The target is LYR motif-containing protein 2 from Mesangiospermae.

Target sequence: MVNALDLQSFILRARVLKLYRQALKIAHRAPPQARGELKQSIRQEMEKNSECKDKQKIRYLISEGLERIKQLDEMLDMQGH

Starting antibody Fv, with heavy (HC) and light (LC) chains each numbered sequentially: VH: DVQLQESGPSLVKPSQTLSLTCSVTGDSVSRGSWSWIRKFPGNRLEYMGYVMVFNFKYYNPSLKSRISITRDTSKNQYYLDLNSVTTEDTATYYCANYALEYWGQGTLVTVSA VL: DIVLTQSPATLSVTPGNSVSLSCRASQSVGGYLHWYQQKSHESPRLLIKAASTLLSGIPSRFSGSGSGTDFTLSINSVETEDFGMYFCQQTYGFNLTFGGGTKLEIK

The predicted pose of the binder on its target:
Amino acid sequence: MVNALDLQSFILRARVLKLYRQALKIAHRAPPQARGELKQSIRQEMEKNSECKDKQKIRYLISEGLERIKQLDEMLDMQGH
Amino acid sequence: DVQLQESGPSLVKPSQTLSLTCSVTGDSVSRGSWSWIRKFPGNRLEYMGYVMVFNFKYYNPSLKSRISITRDTSKNQYYLDLNSVTTEDTATYYCANYALEYWGQGTLVTVSA
Amino acid sequence: DIVLTQSPATLSVTPGNSVSLSCRASQSVGGYLHWYQQKSHESPRLLIKAASTLLSGIPSRFSGSGSGTDFTLSINSVETEDFGMYFCQQTYGFNLTFGGGTKLEIK
Repeated sequence: MVNALDLQSFILRARVLKLYRQALKIAHRAPPQARGELKQSIRQEMEKNSECKDKQKIRYLISEGLERIKQLDEMLDMQGH
Repeated sequence: DVQLQESGPSLVKPSQTLSLTCSVTGDSVSRGSWSWIRKFPGNRLEYMGYVMVFNFKYYNPSLKSRISITRDTSKNQYYLDLNSVTTEDTATYYCANYALEYWGQGTLVTVSA
Repeated sequence: DIVLTQSPATLSVTPGNSVSLSCRASQSVGGYLHWYQQKSHESPRLLIKAASTLLSGIPSRFSGSGSGTDFTLSINSVETEDFGMYFCQQTYGFNLTFGGGTKLEIK
């Protein structure tokens, strides 16, 4: 039987990966000249954090990820993209 | 209330690296996007570059081989490094958020032998 | 790069009169054109974003208009605190650029 702590960590990690996929979807709106580099920067951060099992670190990544996604969306809106 | 403050040397010799610090209060450097702008003698403004969320960086192509913008979230600061300066780099340097709504007070840097 | 050309370079005006400042882009920037004021010994201040949206705290005598390549900043009944430099800036292009500025000075 998977204990509640192990299941919670799995669910939290899945949420982090979903946030990074959302950030990549938003980054596709960037101008072609910058799109590749922006997506690569997001992927590098995702890879850096992909095997994190520290529950407090994972909660931090979710909180910061939501705010960073909001900022990315707002910046691209300002550029008309 | 977001505040930005530039710090660094006021005089740099040609061929050296110009290094400036922007101290940010009222917001987290890690969650925002942050810029450097300079004003030359004669009132011409130049957008130098920014660092944004996910550590994406934009540099003005005229500076791309010489400029680096980095940040340190533990100190809530971000930095400008401009390599191989000449007298043409004499300017007032400003830090600002990406949207240019909040500006530091500016710091004059003179490049002179 | 998108070149922004501001005219006139210098505009002399008696307080109480109205003025218009021009910014022309070398190619369309849509509505992604912004106006800044810089007074002597101060940092630039954002006045108008996205061609016509006045920022909170900016007096209503300031207004902006235009789209595409031709943009105007208007000041109705200029006051003594309005003298200084005015810059346009575009965020549409990949390379962010400023105009050369217009100096507003007392006649």

All structures and effects described here are computational predictions, and none has been measured by experiment.

## Mutant 1: HC G32N and Y98F

The pair HC G32N and HC Y98F is predicted to enhance affinity, and this mutant becomes the current lead. HC N32 rests against target Q71, whereas the glycine has no stable contact. HC F98 keeps the ring's packing on target M75 and M78 but, lacking a hydroxyl, gives up the hydrogen bond to Q79. Elsewhere, HC S30 gains a hydrogen bond to target E64, and LC T91 adds contacts with target M78 and Q79. Neither substitution can be credited alone.

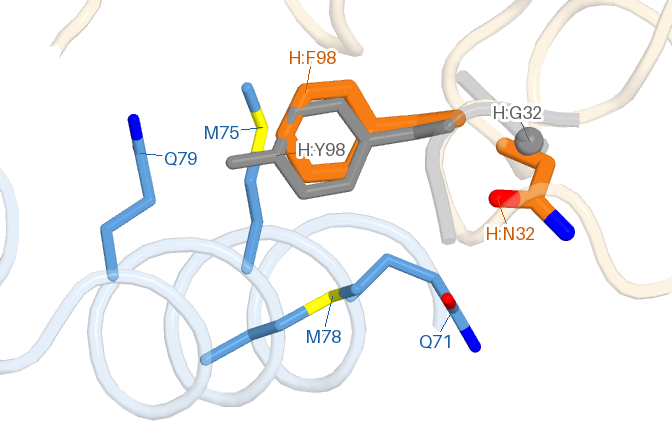
HC Y98F and G32N beside target Q71, M75, M78 and Q79, with old side chains gray, new ones orange and target residues blue. The close-ups each come from a single predicted structure, whose polar contacts are dashed; the text goes by what most predictions agree on, which may be fewer bonds.

## Mutant 2: LC Y32L

LC Y32L is a predicted loss for binding and is not retained. The tyrosine lies across target M78, Q79 and G80, where a helix gives way to the terminal loop, but leucine reaches only the first two. Backbone hydrogen bonds from LC T91 to target Q79 and from LC Y92 to target H81 also disappear, suggesting that the broad ring helps hold the target's tail against the light chain.

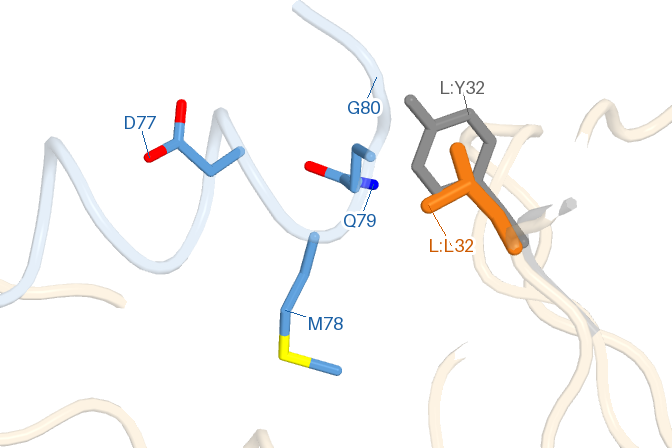
LC Y32L beside target D77, M78, Q79 and G80.

## Mutant 3: HC F54Y

The binder bearing HC F54Y is expected to engage the target more tightly than the current lead, which it replaces. This CDR-H2 ring remains among target Y20, A23, I42 and R68, losing only its contact with L72. A hydroxyl may suit a site that mixes polar and nonpolar groups, but no new hydrogen bond appears, and the contacts do not explain the gain.

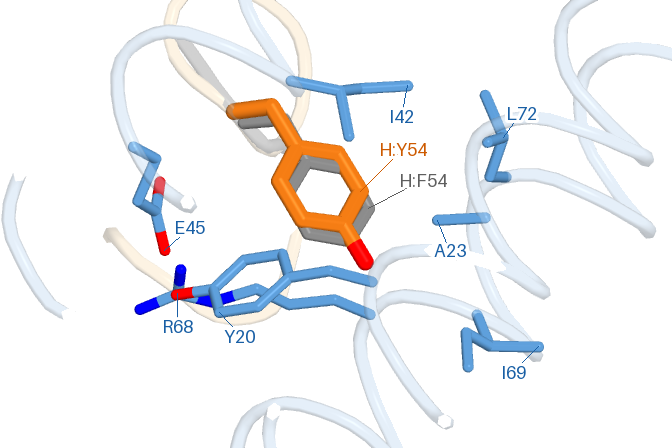
HC F54Y among target Y20, A23, I42, R68 and L72.

## Mutant 4: HC N32L and A99E

The computed effect of HC N32L with HC A99E on binding is strongly negative, and both are discarded. Leucine at HC 32 only grazes target Q71, as asparagine does in the current lead. In CDR-H3, HC E99 keeps the alanine's contact with target M78 and adds a hydrogen bond to Q71, but brings its carboxylate near target E74. Charge repulsion plausibly outweighs the new bond, although the leucine may contribute too.

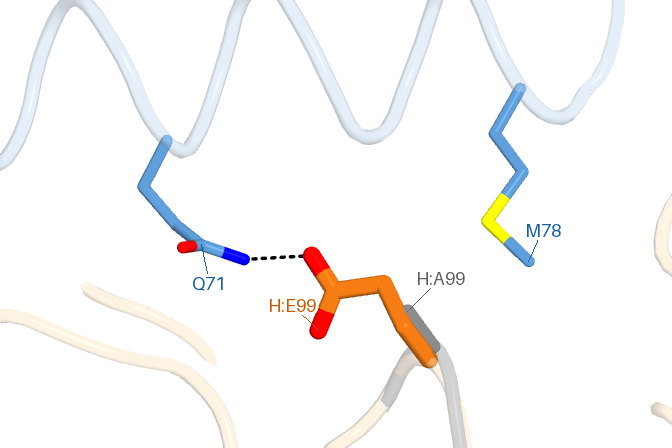
HC A99E beside target Q71 and M78.

## Mutant 5: HC Y58F

Introducing HC Y58F is predicted to leave binding essentially intact, and the current lead keeps its tyrosine. Neither ring makes a lasting contact with the target from this CDR-H2 position, so the hydroxyl appears to matter little. HC Y50 loses its packing on target M75 without evident cost.

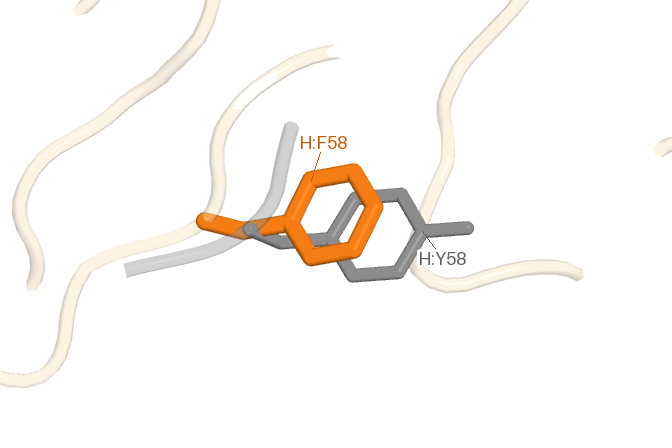
HC Y58F, with no target residue near enough to be drawn.

## Mutant 6: HC S33N with LC G93N and N95Q

The combination of HC S33N, LC G93N and LC N95Q is affinity-reducing in the modelled complex and is set aside. HC S33 packs against target M75, whereas the asparagine only brushes Q71 and M75. HC Y50 and V53 also lose their respective contacts with target M75 and L72. In CDR-L3, LC N93 preserves the glycine's backbone hydrogen bond to target Q79, and LC 95 has no persistent contact in either form. Looser packing around target M75 may underlie the decline.

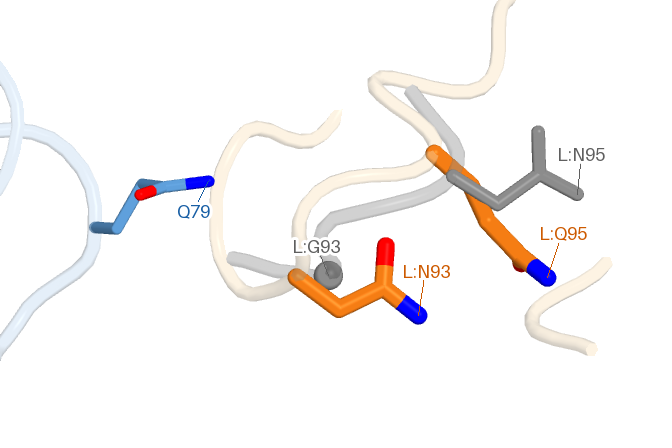
LC G93N and N95Q with target Q79.

## Mutant 7: HC Y54R with LC F94R

HC Y54R with LC F94R is a large predicted loss for binding, and the current lead stands. There, HC Y54 sits among target Y20, A23, I42 and R68, and LC F94 meets target P31, A34 and Q79. The mutant cannot be placed reliably on the target, so its contacts are unknown. Flexible cations are probably poor replacements for these rings, particularly beside the positive charge of target R68.

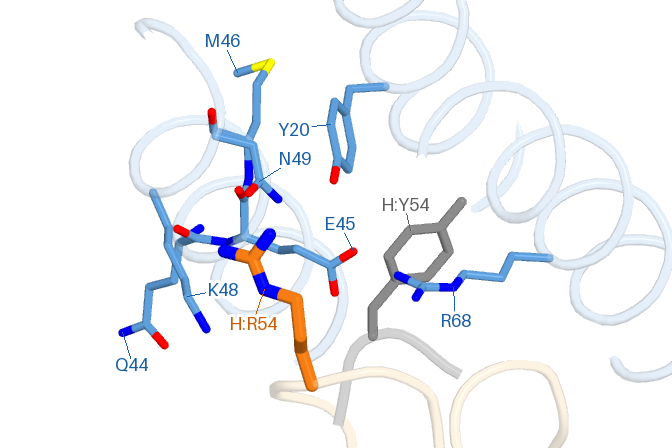
HC Y54R laid onto the current lead's pose, near target Y20, E45, K48 and R68.

## Mutant 8: HC R31K and F98Y

With HC R31K and HC F98Y, the binder is expected to hold the target less tightly than the current lead, and the pair is dropped. HC K31 still lies against target E64 and E67, but lacks the arginine's salt bridge to E64 and hydrogen bond to S63. Positive charge alone apparently cannot replace the branched guanidinium group and its several donors. HC Y98 regains a hydrogen bond to target Q79 while its packing narrows to M75, so either site could contribute.

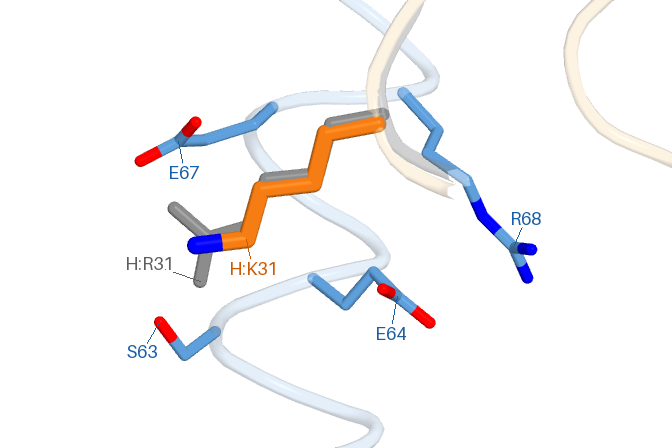
HC R31K beside target S63, E64, E67 and R68.

## Mutant 9: HC S33N and M52A with LC N95Q

The modelled effect of HC S33N, HC M52A and LC N95Q on binding is strongly positive, and all three enter the current lead. HC N33 keeps the serine's packing on target M75 and adds a hydrogen bond to the backbone of Q71. HC A52 still contacts target M75 despite its smaller size, and HC N32 settles against target Q71. LC Q95 stays out of contact, while LC T91 and G93 lose their backbone hydrogen bonds to target Q79.

Mutant 6 has the same parent and shares two of these substitutions, but carries LC G93N instead of HC M52A. One reading is that removing the methionine's bulk lets HC N33 approach the target helix, although the absence of LC G93N could also matter.

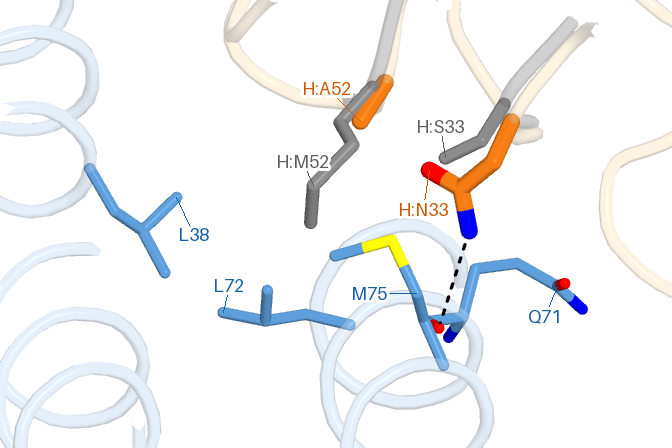
HC S33N and M52A beside target L38, Q71, L72 and M75.

## Mutant 10: HC N32G, Y50I and Y54F

Introducing HC N32G, Y50I and Y54F is predicted to lower binding, so none is kept. Glycine at HC 32 forfeits the contact with target Q71, and HC I50 scarcely reaches target M75, against which the tyrosine rests. HC F54 keeps its ring's partners and adds target L72. The decline agrees with the preference for tyrosine in mutant 3, though the thinner packing at the other two sites may share responsibility.

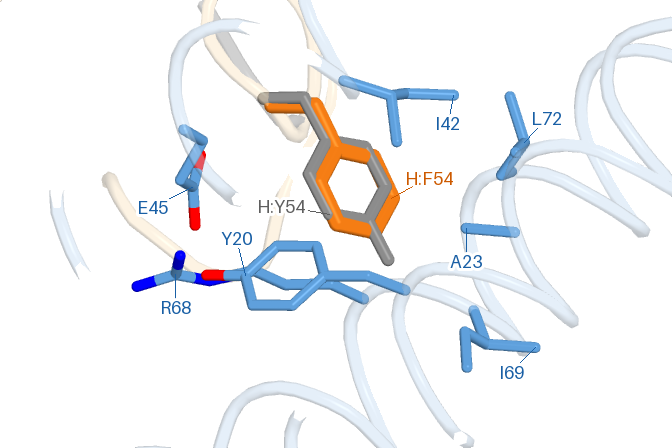
HC Y54F among target Y20, A23, I42, R68 and L72.

## Mutant 11: HC F98R with LC Y32F

The mutant combining HC F98R and LC Y32F has sharply reduced predicted affinity and is rejected. HC F98 covers target M75, M78 and Q79, whereas arginine makes only glancing contact with M75 and Q79. HC N33 also loses its packing on target M75. LC F32 retains target M78 and G80 but not Q79. Placing a charge against two nonpolar methionines seems the likelier problem, though it is not tested separately.

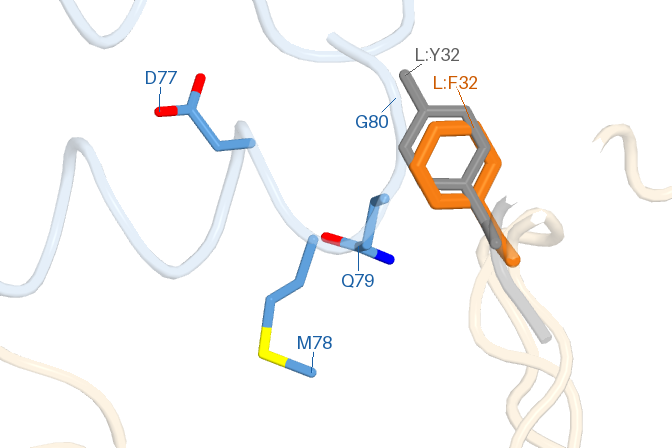
LC Y32F beside target D77, M78, Q79 and G80.

## Mutant 12: HC F98Y

HC F98Y alone is computed to be roughly binding-neutral, and phenylalanine stays. Both rings pack against target M75 and M78, and tyrosine exchanges packing on Q79 for a hydrogen bond to it. If this equivalence holds in the earlier backgrounds, it points to HC G32N as the source of the gain in mutant 1 and to HC R31K as the source of the loss in mutant 8.

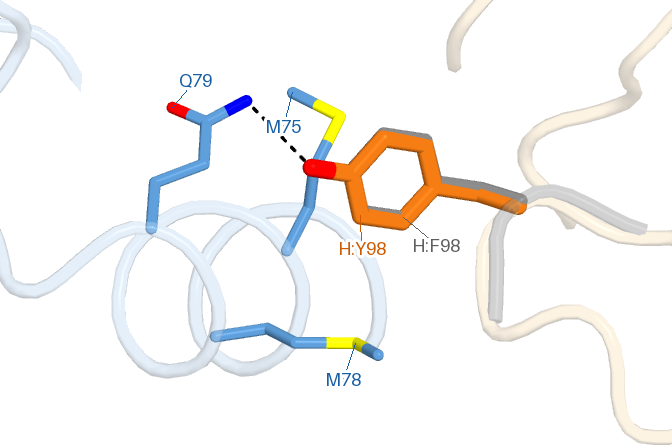
HC F98Y beside target M75, M78 and Q79.

## Mutant 13: HC A52F

The binder bearing HC A52F is predicted to engage the target far less tightly than the current lead, which keeps alanine. The phenyl ring itself contacts target M75, but HC N33 and Y50 both lose that residue, and HC N33 loses its hydrogen bond to the target Q71 backbone. Bulk here seems to crowd out neighboring interactions, supporting the steric reading of mutant 9.

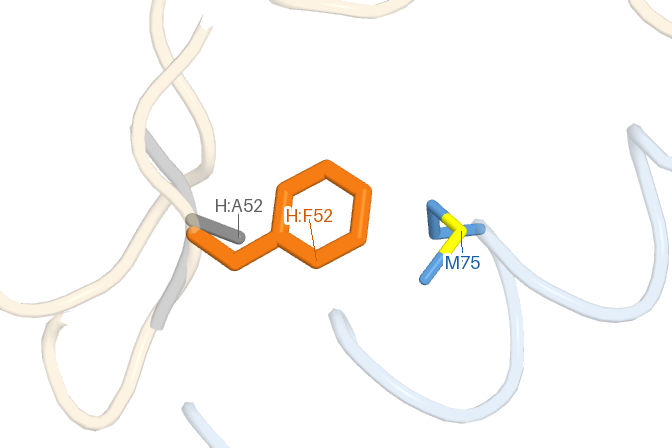
HC A52F beside target M75.

## Mutant 14: HC Y50K with LC H34I and T91S

Together, HC Y50K, LC H34I and LC T91S have a strongly negative effect on modelled binding and are not carried forward. Lysine at HC 50 replaces aromatic packing on target M75 with marginal contact. LC H34 and T91 both lie against target M78, and the threonine also hydrogen-bonds to its backbone; isoleucine loses contact, and serine merely skims M78 and Q79. HC S30 and R31 also shed contacts with target E64. Loosening the hold on both methionines at once may explain the size of the loss.

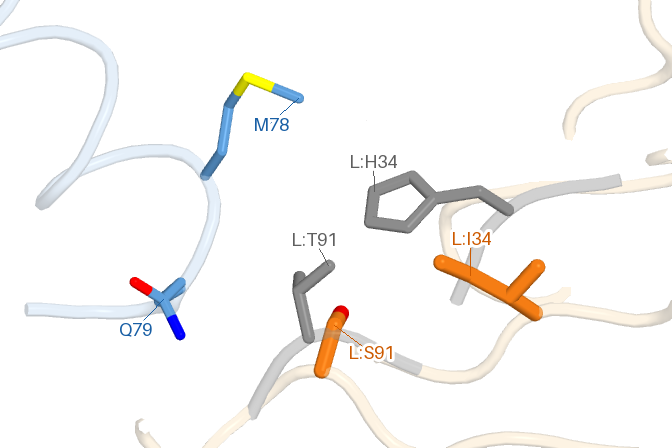
LC T91S and H34I beside target M78 and Q79.

## Mutant 15: HC Y50G and N55R with LC Y92H

Introducing HC Y50G, HC N55R and LC Y92H is expected to lower binding greatly, leaving the current lead unchanged. Glycine removes the HC 50 ring from target M75. HC N55 lightly touches target S41, whereas arginine brings a positive charge close to target K48. LC H92 forms a hydrogen bond to the backbone of target Q79, which the tyrosine only grazes, but this apparently cannot offset the lost packing and likely repulsion.

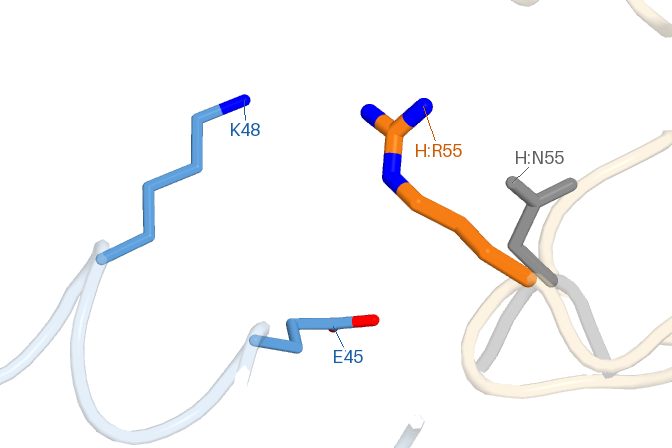
HC N55R near target E45 and K48.

## Mutant 16: HC A52K

HC A52K is predicted to be a strongly affinity-reducing change and is discarded. Alanine fits against target M75, while the lysine mutant yields no dependable arrangement of the complex from which to read contacts. A long, charged side chain probably suits this site in neither size nor polarity, since burying it would strip water from its amino group.

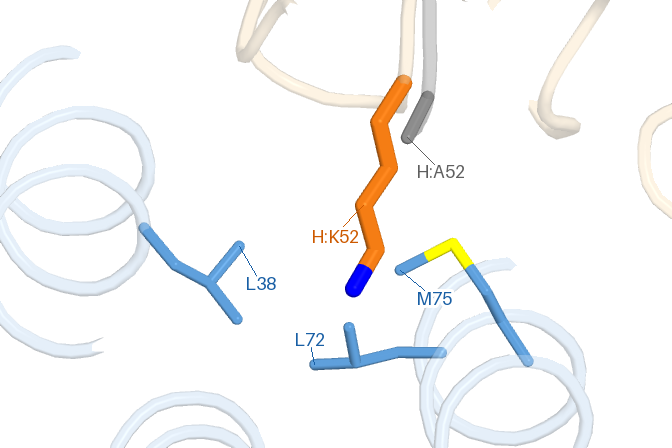
HC A52K laid onto the current lead's pose, near target L38, L72 and M75.

## Mutant 17: HC F98L with LC F94Y

HC F98L with LC F94Y is a computed loss for binding, and neither is adopted. HC L98 keeps target M75 and M78 but no longer reaches Q79. Around it, HC N33 and A52 lose their packing on target M75, and HC A99 loses target M78. At LC 94, contact shifts from target P31 and Q33 to Q33 and A34. A flat ring at HC 98 may organize this region better than a branched chain, although the light-chain substitution confounds the comparison.

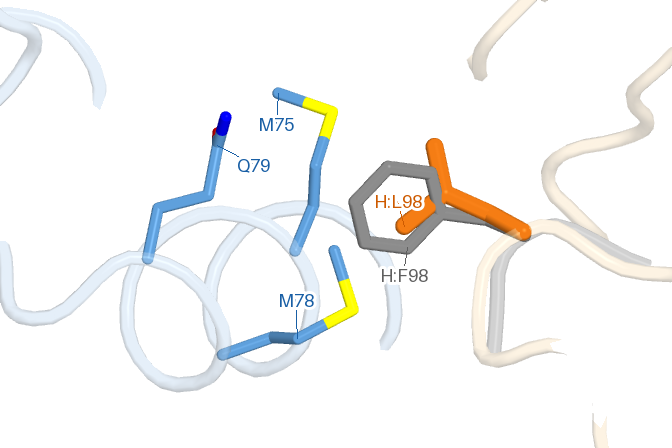
HC F98L beside target M75, M78 and Q79.

## Mutant 18: HC N33I with LC H34I

The binder carrying HC N33I and LC H34I is modelled as engaging the target less tightly than the current lead, and is not retained. HC I33 still contacts target M75, but its hydrocarbon side chain cannot reproduce the amide's hydrogen bond to the Q71 backbone. LC I34 loses the histidine's packing on target M78, as in mutant 14, and LC T91 and HC A52 lose packing on target M78 and M75, respectively. Added hydrophobicity thus seems no substitute for fit.

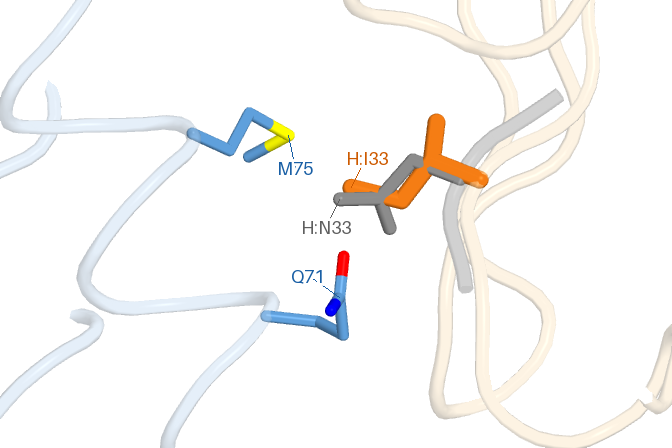
HC N33I beside target Q71 and M75.

## The final design and the target's preferences

The best design overall is mutant 9, which is predicted to bind far better than the starting Fv. It carries HC G32N, S33N, M52A, F54Y and Y98F, together with LC N95Q.

Final sequence: VH: DVQLQESGPSLVKPSQTLSLTCSVTGDSVSRNNWSWIRKFPGNRLEYMGYVAVYNFKYYNPSLKSRISITRDTSKNQYYLDLNSVTTEDTATYYCANFALEYWGQGTLVTVSA VL: DIVLTQSPATLSVTPGNSVSLSCRASQSVGGYLHWYQQKSHESPRLLIKAASTLLSGIPSRFSGSGSGTDFTLSINSVETEDFGMYFCQQTYGFQLTFGGGTKLEIK

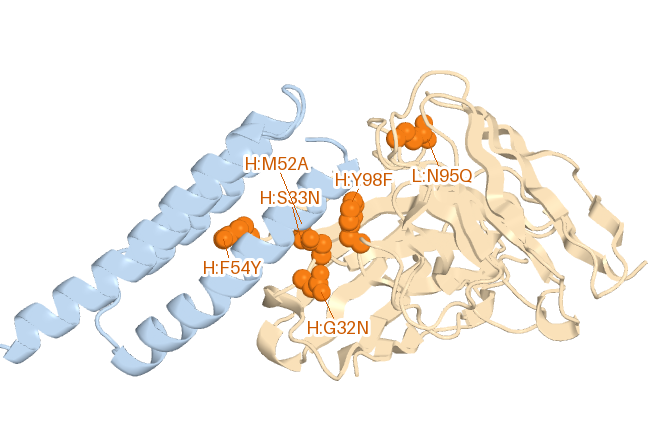
The whole final complex, with the target pale blue, the binder pale orange and side chains that differ from the start as orange spheres.

The predictions favor a close, uncharged fit around target M75 and M78. On the heavy chain, this means tyrosine at HC 50, either phenylalanine or tyrosine at HC 98, and small alanines at HC 52 and 99. On the light chain, LC Y32, H34 and T91 enclose target M78, with the tyrosine extending along the terminal loop. Toward the other end of the interface, asparagines at HC 32 and 33 engage target Q71, HC R31 pairs with target E64, and tyrosine is preferred to phenylalanine at HC 54, among target Y20, A23, I42 and R68. Of these preferences, only those at HC 52, 54 and 98 and LC 32 draw on single substitutions.

The predictions disfavor bulk at HC 52, cations in place of the contacting rings, and like charges facing each other, as with glutamate at HC 99 near target E74 or arginine at HC 55 near target K48. They also suggest that an added hydrogen bond is of little use when it comes with repulsion or lost packing around the two methionines.